Q: The target is a bacterial MaoC-like domain-containing protein.

Target sequence: MIAQNRSYENIEVGEEASFSHVIGDSEVAAFAVLTGDCNPLHMDPEYAAATQFGGRIAHGMLVASYFSTLIGMYLPGRRAVILSQEVRYAKPVRPGERITFKGRVRRKTESLRLLDMDTNAVNEAGDEVIRGRSQVMVLP

Starting minibinder: REMSRDSLESFMRFFREAVRAATSEDMRENLARYVASRLSDYSGAELQRAKQNLLDSVDDEDAFAAAADDVLDLLEAL

Predicted starting complex, target first:
């Protein structure tokens, strides 16, 4: 996929983008060794099975990392510079789940070439697993 | 504590993926530290040596892969 090339001037308040991705076990393993977050909740089936989650779960931050794809590839795409990101983890994601990542331009601040975006991620059941917001500058 | 057979098989599948992902010394160290800690509850001398070899090989990708295979073989035989 080639990143979208949206200019600040052509982006409208209320504009939306979305994409879906399966959070695979290989990605959980890669994120763990890359970041060093080898918490047994993500690594250890025996430990995880004994928790309230009943099994291993994906790192919340791995799942949230796909908002970088949403913003950097879909809306606004290649001109994006993420300045801030807030996320709240509402529901665990298990390895193998398909997650849909969504964003909507809530507000523009023209003097700063800034987008305030509402974001969320939903599972196949329609449950919100992550709720967030991002401030994104759009390069000329 | 020692894993059930089902958990051990799931762990072994995950461990194989983690070895494939561990393409730098830092990544191999992260993995080796977790695995060595998790297997500290097992009592077999061969497994303890294989675990130590994993820790000792983080700076050599080929040696690390071989040490990881040894760990996996011993876990499968349990």
């Amino acid at each position: 996929m080639i990143a979208q090339n949206r200019s600040y001037e052509n982006i409208e308040v209320g504009e939306e983008a979305s994409f879906s991705h399966v959070i695979g076990d290989s990605e959980v393993a890669a994120f763990a060794v890359l970041t060093g977050d080898c918490n047994p909740l993500h690594m250890d089936p025996e430990y995880a099975a004994a928790t309230q989650f009943g099994g291993r779960i994906a790192h919340g931050m791995l799942v949230a990392s796909y908002f970088s794809t949403l913003i950097g590839m879909y809306l606004p795409g290649r001109r994006a510079v993420i300045l801030s990101q807030e996320v709240r983890y509402a529901k665990p994601v298990r390895p193998g789940e398909r997650i849909t990542f969504k964003g909507r331009v809530r507000r523009k601040t023209e003097s700063l070439r800034l987008l305030d975006m509402d974001t969320n991620a939903v599972n196949e059941a329609g449950d919100e697993v992550i709720r967030g917001r991002s401030q994104v500058m759009v390069l000329p | 504590r020692e894993m059930s057979r089902d958990s051990l098989e799931s762990f072994m599948r995950f461990f194989r993926e983690a070895v494939r992902a561990a393409t730098s010394e830092d990544m191999r160290e992260n993995l080796a530290r977790y695995v060595a800690s998790r297997l500290s509850d097992y009592s077999g001398a061969e497994l303890q040596r294989a675990k130590q070899n994993l820790l000792d090989s983080v700076d050599d990708e080929d040696a690390f892969a071989a040490a990881a295979d040894d760990v996996l073989d011993l876990l499968e035989a349990l």

A: All the structures and binding effects here come from computation rather than measurement.

Q: The first trial makes the binder swaps S10Y, R13K and E17L. Is this variant predicted to gain or lose affinity compared with the starting design?

A: It gains predicted affinity and becomes the reference. All three positions lie in the binder's first helix. S10 rests only on the target's P45, whereas Y10 also lies against M43, D25 and R56, hydrogen bonding to the last two. K13 forms a salt bridge with target D25, where R13 has no lasting contact. L17 keeps the contact with target S26 and adds D25. Removing a negative charge near that aspartate plausibly helps, though the swaps share the credit.

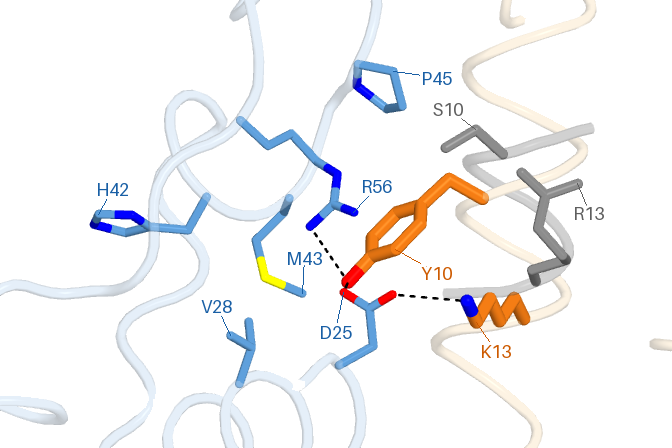
S10Y and R13K beside target D25, M43, P45 and R56, with old side chains in gray, new ones in orange and target residues in blue. Here and below, any dashes link polar atoms that lie close in one sampled model; a bond that most other predictions lack is treated as absent in the text.

Q: Do F14N and A21N make the binder less effective in the predictions?

A: Yes, far less effective. In the reference, F14 lies against the target's A29 and M43, and A21 against its A30. The variant has no reliable bound structure, so its contacts are unknown. Polar asparagines probably suit this nonpolar surface poorly.

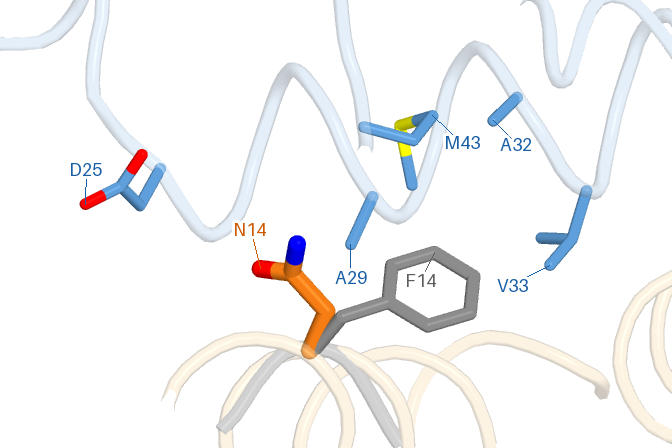
F14N with target A29, A32, V33 and M43.

Q: Is a variant with G44S, V58P and V71I predicted to be a stronger binder?

A: No, it is expected to bind about as well, and the swaps are not kept. Binder positions 44 and 58 are in loops and 71 is in the fourth helix. None holds a contact with the target before or after.

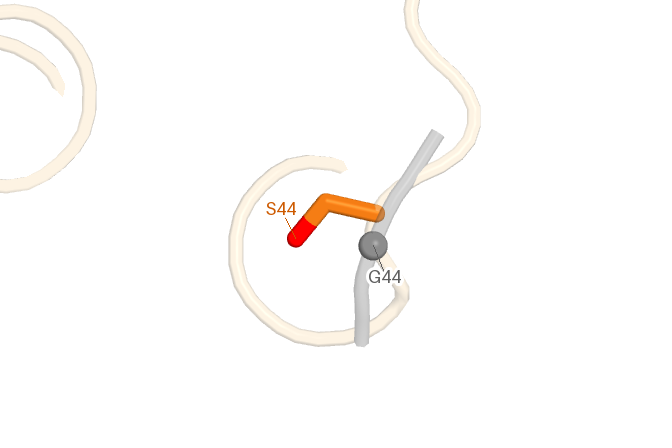
G44S, with no target residue near enough to draw.

Q: Do R1G, D6K and F15L give better predicted affinity than the reference has?

A: Yes, better, and all three carry forward into a new reference. In the first helix, D6 only grazes the target's P45, while K6 settles against it. G1 gives up the salt bridge from R1 to target E46, and position 15 stays off the target. Lysine may suit the nearby acidic target residues D44 and E46 better than aspartate does, but no swap is tested alone.

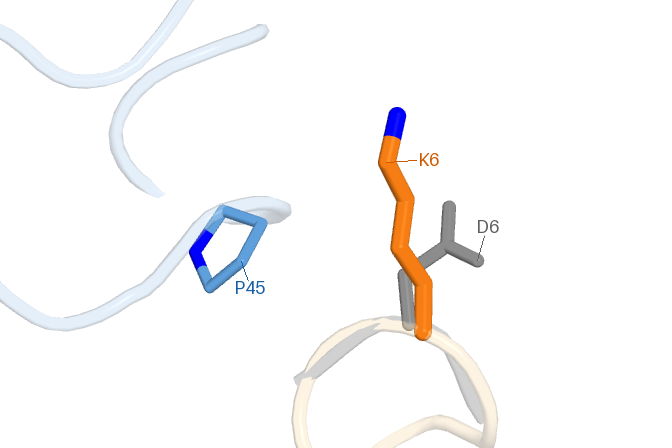
D6K beside target P45.

Q: Do Y10F, K13R and A18I leave predicted binding intact?

A: No, they impair it severely, and no dependable complex emerges. F10 lacks the hydroxyl that lets Y10 hydrogen bond to the target's D25 and R56. R13 restores a residue that has no steady hold on D25 in the starting design. I18 adds bulk to the first helix where A18 just brushes target A29 and V33. Any of these could contribute.

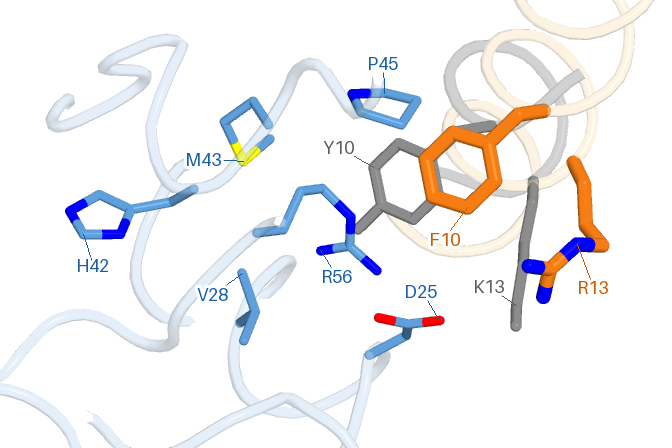
Y10F and K13R with target D25, M43, P45 and R56.

Q: Tell me plainly whether F14Y, L17R and N30Y help or harm predicted binding.

A: They harm it greatly, leaving no trustworthy bound structure. Y14 brings a hydroxyl to the nonpolar contact with target A29 and M43. R17 replaces the leucine lying against target D25 and S26. In the second helix, Y30 removes an asparagine that hydrogen bonds to the backbone of target V33 and touches G36. The larger side chains may simply not fit.

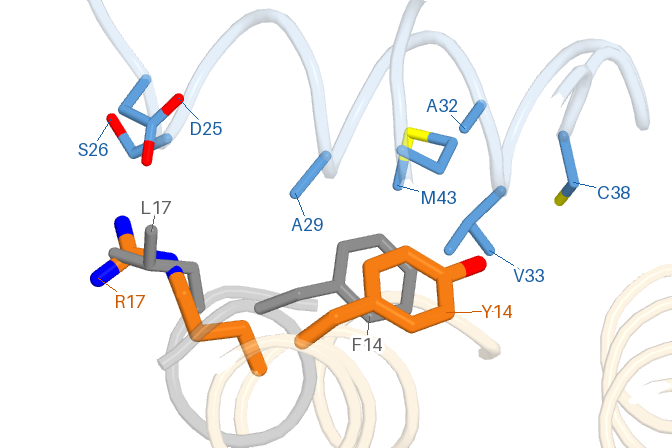
F14Y and L17R with target D25, S26, A29 and M43.

Q: With K6Y, S7L and L17I, does the binder gain or lose predicted affinity?

A: It loses a great deal. Y6 still rests on the target's P45. L7 lies against target D44, P45 and E46, but cannot make the hydrogen bonds from S7 to D44 and the E46 backbone. I17 touches target S26 and A29 and leaves D25. The binder's Y10 also loses its hold on target D25 and M43. This suggests that the new packing is poor compensation for the lost hydrogen bonds.

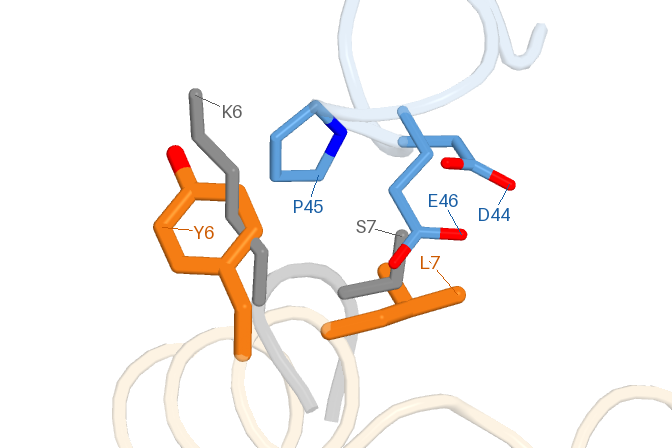
S7L and K6Y beside target D44, P45 and E46.

Q: Are Y10G, L17E and A18G expected to make the binder less effective?

A: Yes, much less effective. G10 only skims the target's P45, giving up the tyrosine's packing and its hydrogen bonds to D25 and R56. E17 keeps target S26 but loses D25, which may repel it. G18 just brushes target V33, and the binder's F14 gains a contact with that valine. The changes at 10 and 17 look the likelier causes.

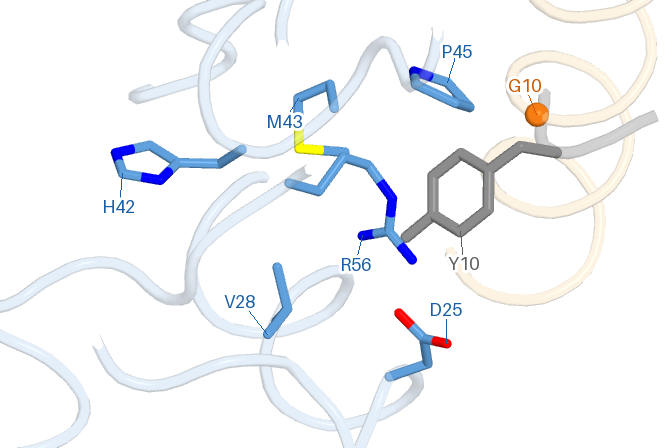
Y10G with target D25, M43, P45 and R56.

Q: Do F14K, M27F and R38K make a stronger binder in the model?

A: No, a far weaker one, with no credible placement on the target. K14 puts a charge where the phenyl ring meets target A29 and M43, which is probably costly. In the second helix, F27 replaces a flexible methionine lying on target V33 and L34, and K38 shortens the side chain that forms a salt bridge with target D44. Their separate effects are unknown.

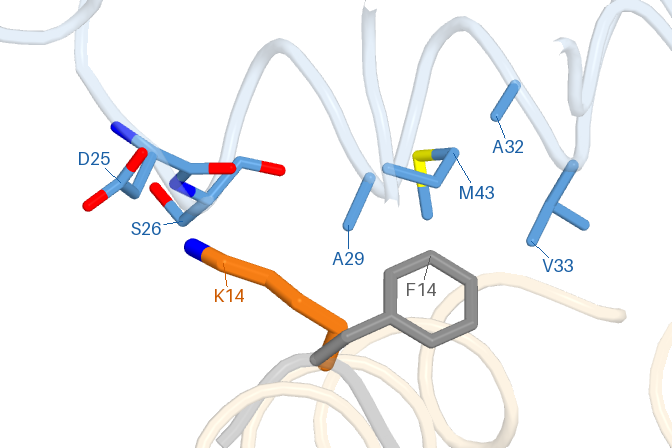
F14K with target A29, A32, V33 and M43.

Q: Do Y10G, L17D and F64T improve on the reference's predicted affinity?

A: No, predicted affinity is far poorer. G10 has no lasting target contact, and D17 keeps target S26 but not D25. The binder's K6 also leaves target P45, and K13 loses its salt bridge to D25, so this end of the first helix appears to loosen. Position 64, in the fourth helix, is off the interface with either residue.

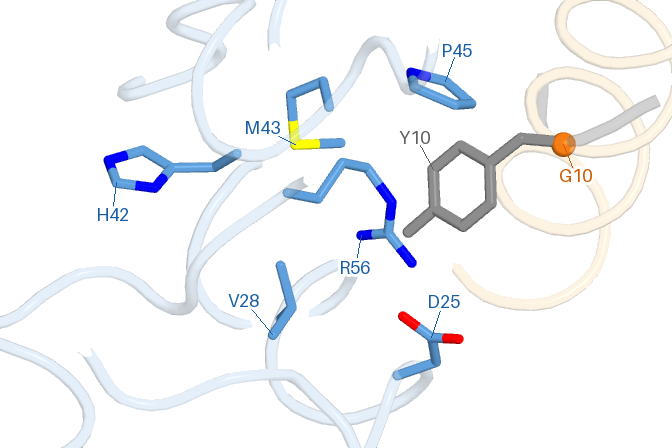
Y10G with target D25, M43, P45 and R56.

Q: Does predicted binding survive S4R, K13N and A22T intact?

A: No, it is impaired. Both loop swaps add contact, R4 with the target's E46 and T22 with its V33, and the binder's K6 also engages E46. However, the shorter, uncharged N13 loses the salt bridge to target D25, and Y10 lets go of that residue too. The hold on D25 seems to matter more than these additions.

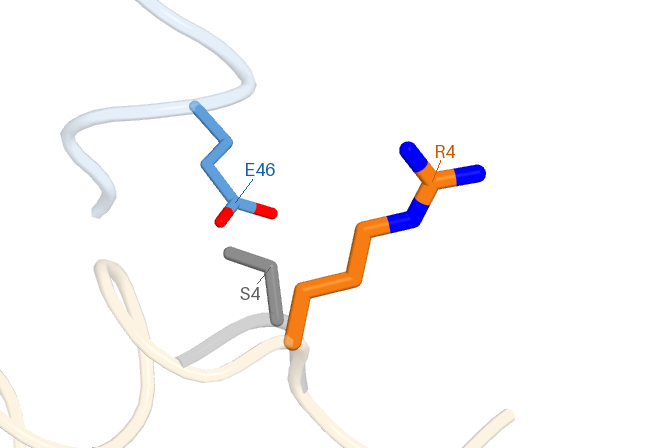
S4R beside target E46.

Q: Do A18G and D26Q help or harm predicted binding?

A: They help, and this variant becomes the reference. G18, like the alanine, only grazes the target's A29 and V33, and position 26 in the second helix stays off the target. The differences lie elsewhere in the binder: F14 adds target A32 and V33, L17 adds A29, and Y34 loses M43. Removing the methyl group may let the first helix settle closer. F14 also reaches V33 in the earlier trial containing A18G, where the swaps at 10 and 17 presumably outweigh any benefit. Still, a contribution from D26Q cannot be excluded.

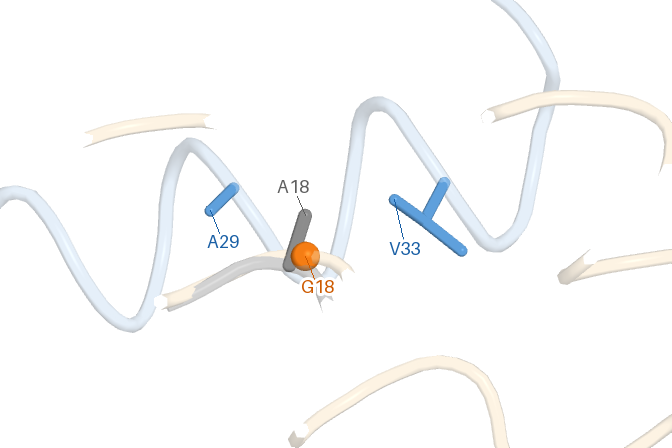
A18G beside target A29 and V33.

Q: Is a variant with L17N, R28F and G44D predicted to gain or lose affinity?

A: It loses predicted affinity. L17 sits against the target's D25, S26 and A29, while the polar N17 makes only glancing contact with them. Binder positions 28, in the second helix, and 44, in a loop, stay off the target, so weaker packing at 17 is the likeliest explanation.

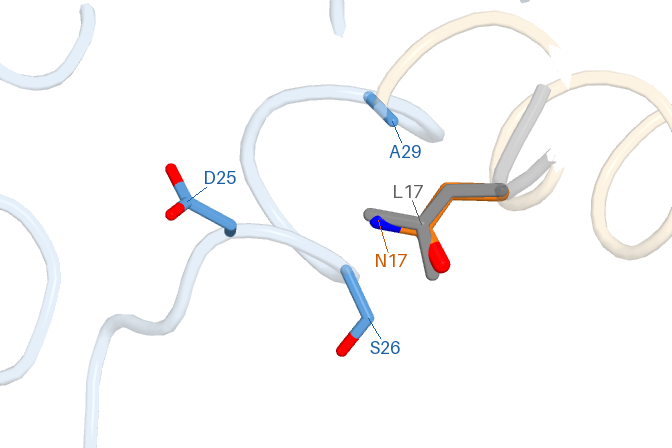
L17N with target D25, S26 and A29.

Q: Do F14L, M27L and R38Q render the modelled binder less effective?

A: Yes, far less effective. L14 keeps the target's A29 and M43 but does not reach A32 and V33. L27 preserves the methionine's contacts with target V33 and L34. Neutral Q38 loses the salt bridge to target D44, and the binder's N30 slips off target G36. Both the smaller side chain at 14 and the missing charge at 38 could be responsible.

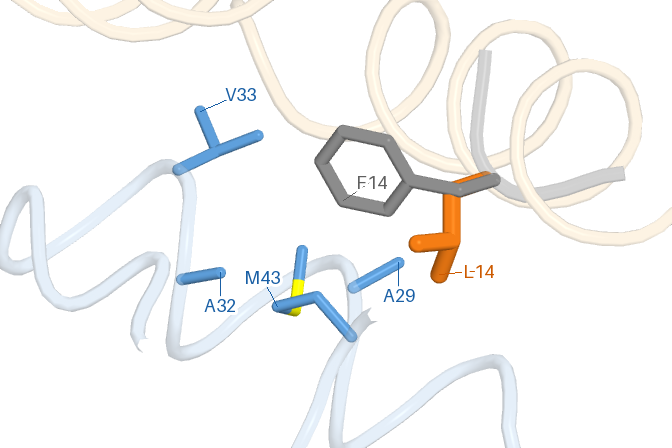
F14L with target A29, A32, V33 and M43.

Q: Are E61P and D70R expected to make a stronger binder?

A: No, predicted binding is about the same, and the reference stands. Both positions are in the binder's fourth helix, with no lasting target contact before or after.

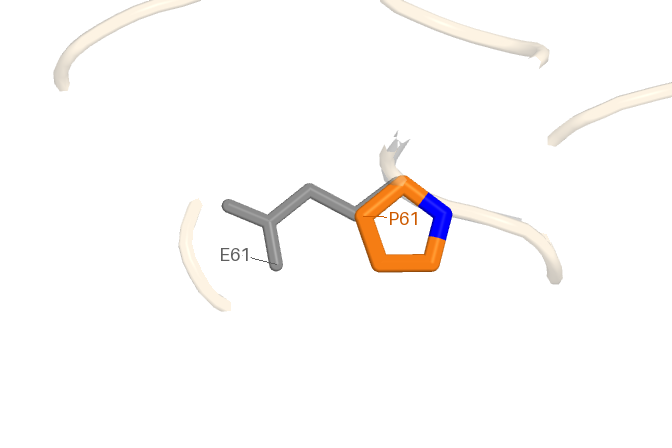
E61P, with no target residue close enough to show.

Q: Do S24T, E61P and D70R together give better predicted affinity than the reference has?

A: No, about equal, so they are not kept. Like the two helix positions, binder loop position 24 stays clear of the target with either side chain.

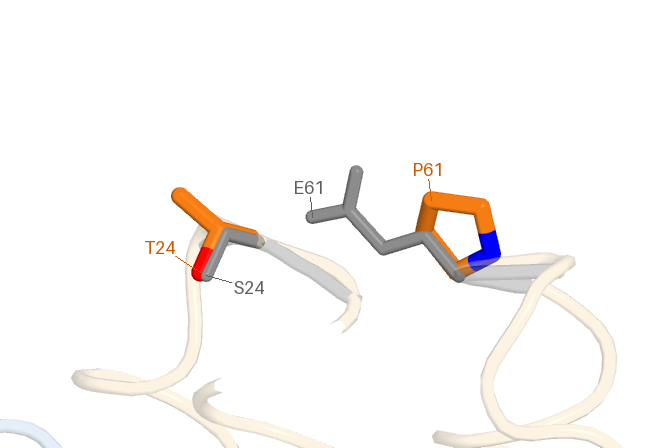
S24T and E61P, with no target residue within drawing range.

Q: Which design is best overall?

A: The one carrying R1G, D6K, S10Y, R13K, F15L, E17L, A18G and D26Q. It is predicted to bind far better than the starting design, and its interface is modelled with confidence.

Final sequence: GEMSRKSLEYFMKFLRLGVRAATSEQMRENLARYVASRLSDYSGAELQRAKQNLLDSVDDEDAFAAAADDVLDLLEAL

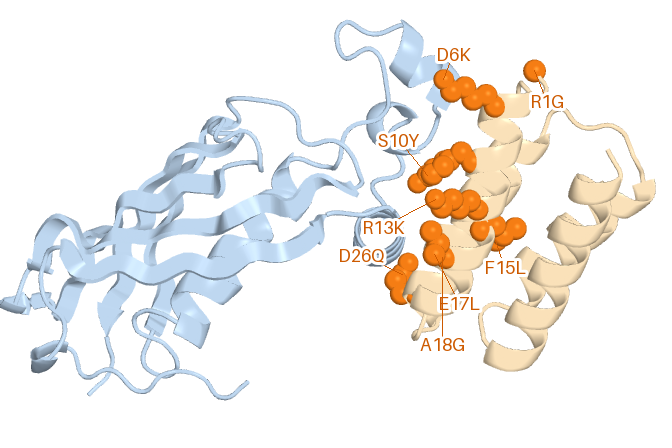
The whole final complex, with the target in pale blue, the binder in pale orange and side chains that differ from the start as orange spheres.

Q: What does this target want from a binder?

A: The predictions favor an interface carried by the binder's first two helices, though the swaps come in groups and each position's role is inferred.

In the first helix, they favor tyrosine at 10, packing on target M43 and P45 and hydrogen bonding to D25 and R56, with lysine at 13 pairing with D25. Phenylalanine at 14 covers the target's nonpolar A29, A32, V33 and M43, and leucine at 17 lies across D25, S26 and A29. Small residues suit 18 and 21. Serine at 7 hydrogen bonds to target D44 and the E46 backbone, beside lysine at 6 on P45.

In the second helix, the favored design keeps M27 and L31 on target V33, N30 bonded to that residue's backbone, Y34 on target C38, and R38 paired with target D44.

The predictions argue against losing the hold on target D25, replacing the ring at 10 or 14, putting polar or charged residues at 17, and trading hydrogen bonds for bulk at 7 or 30. Trials that change only positions away from the interface bring no predicted gain.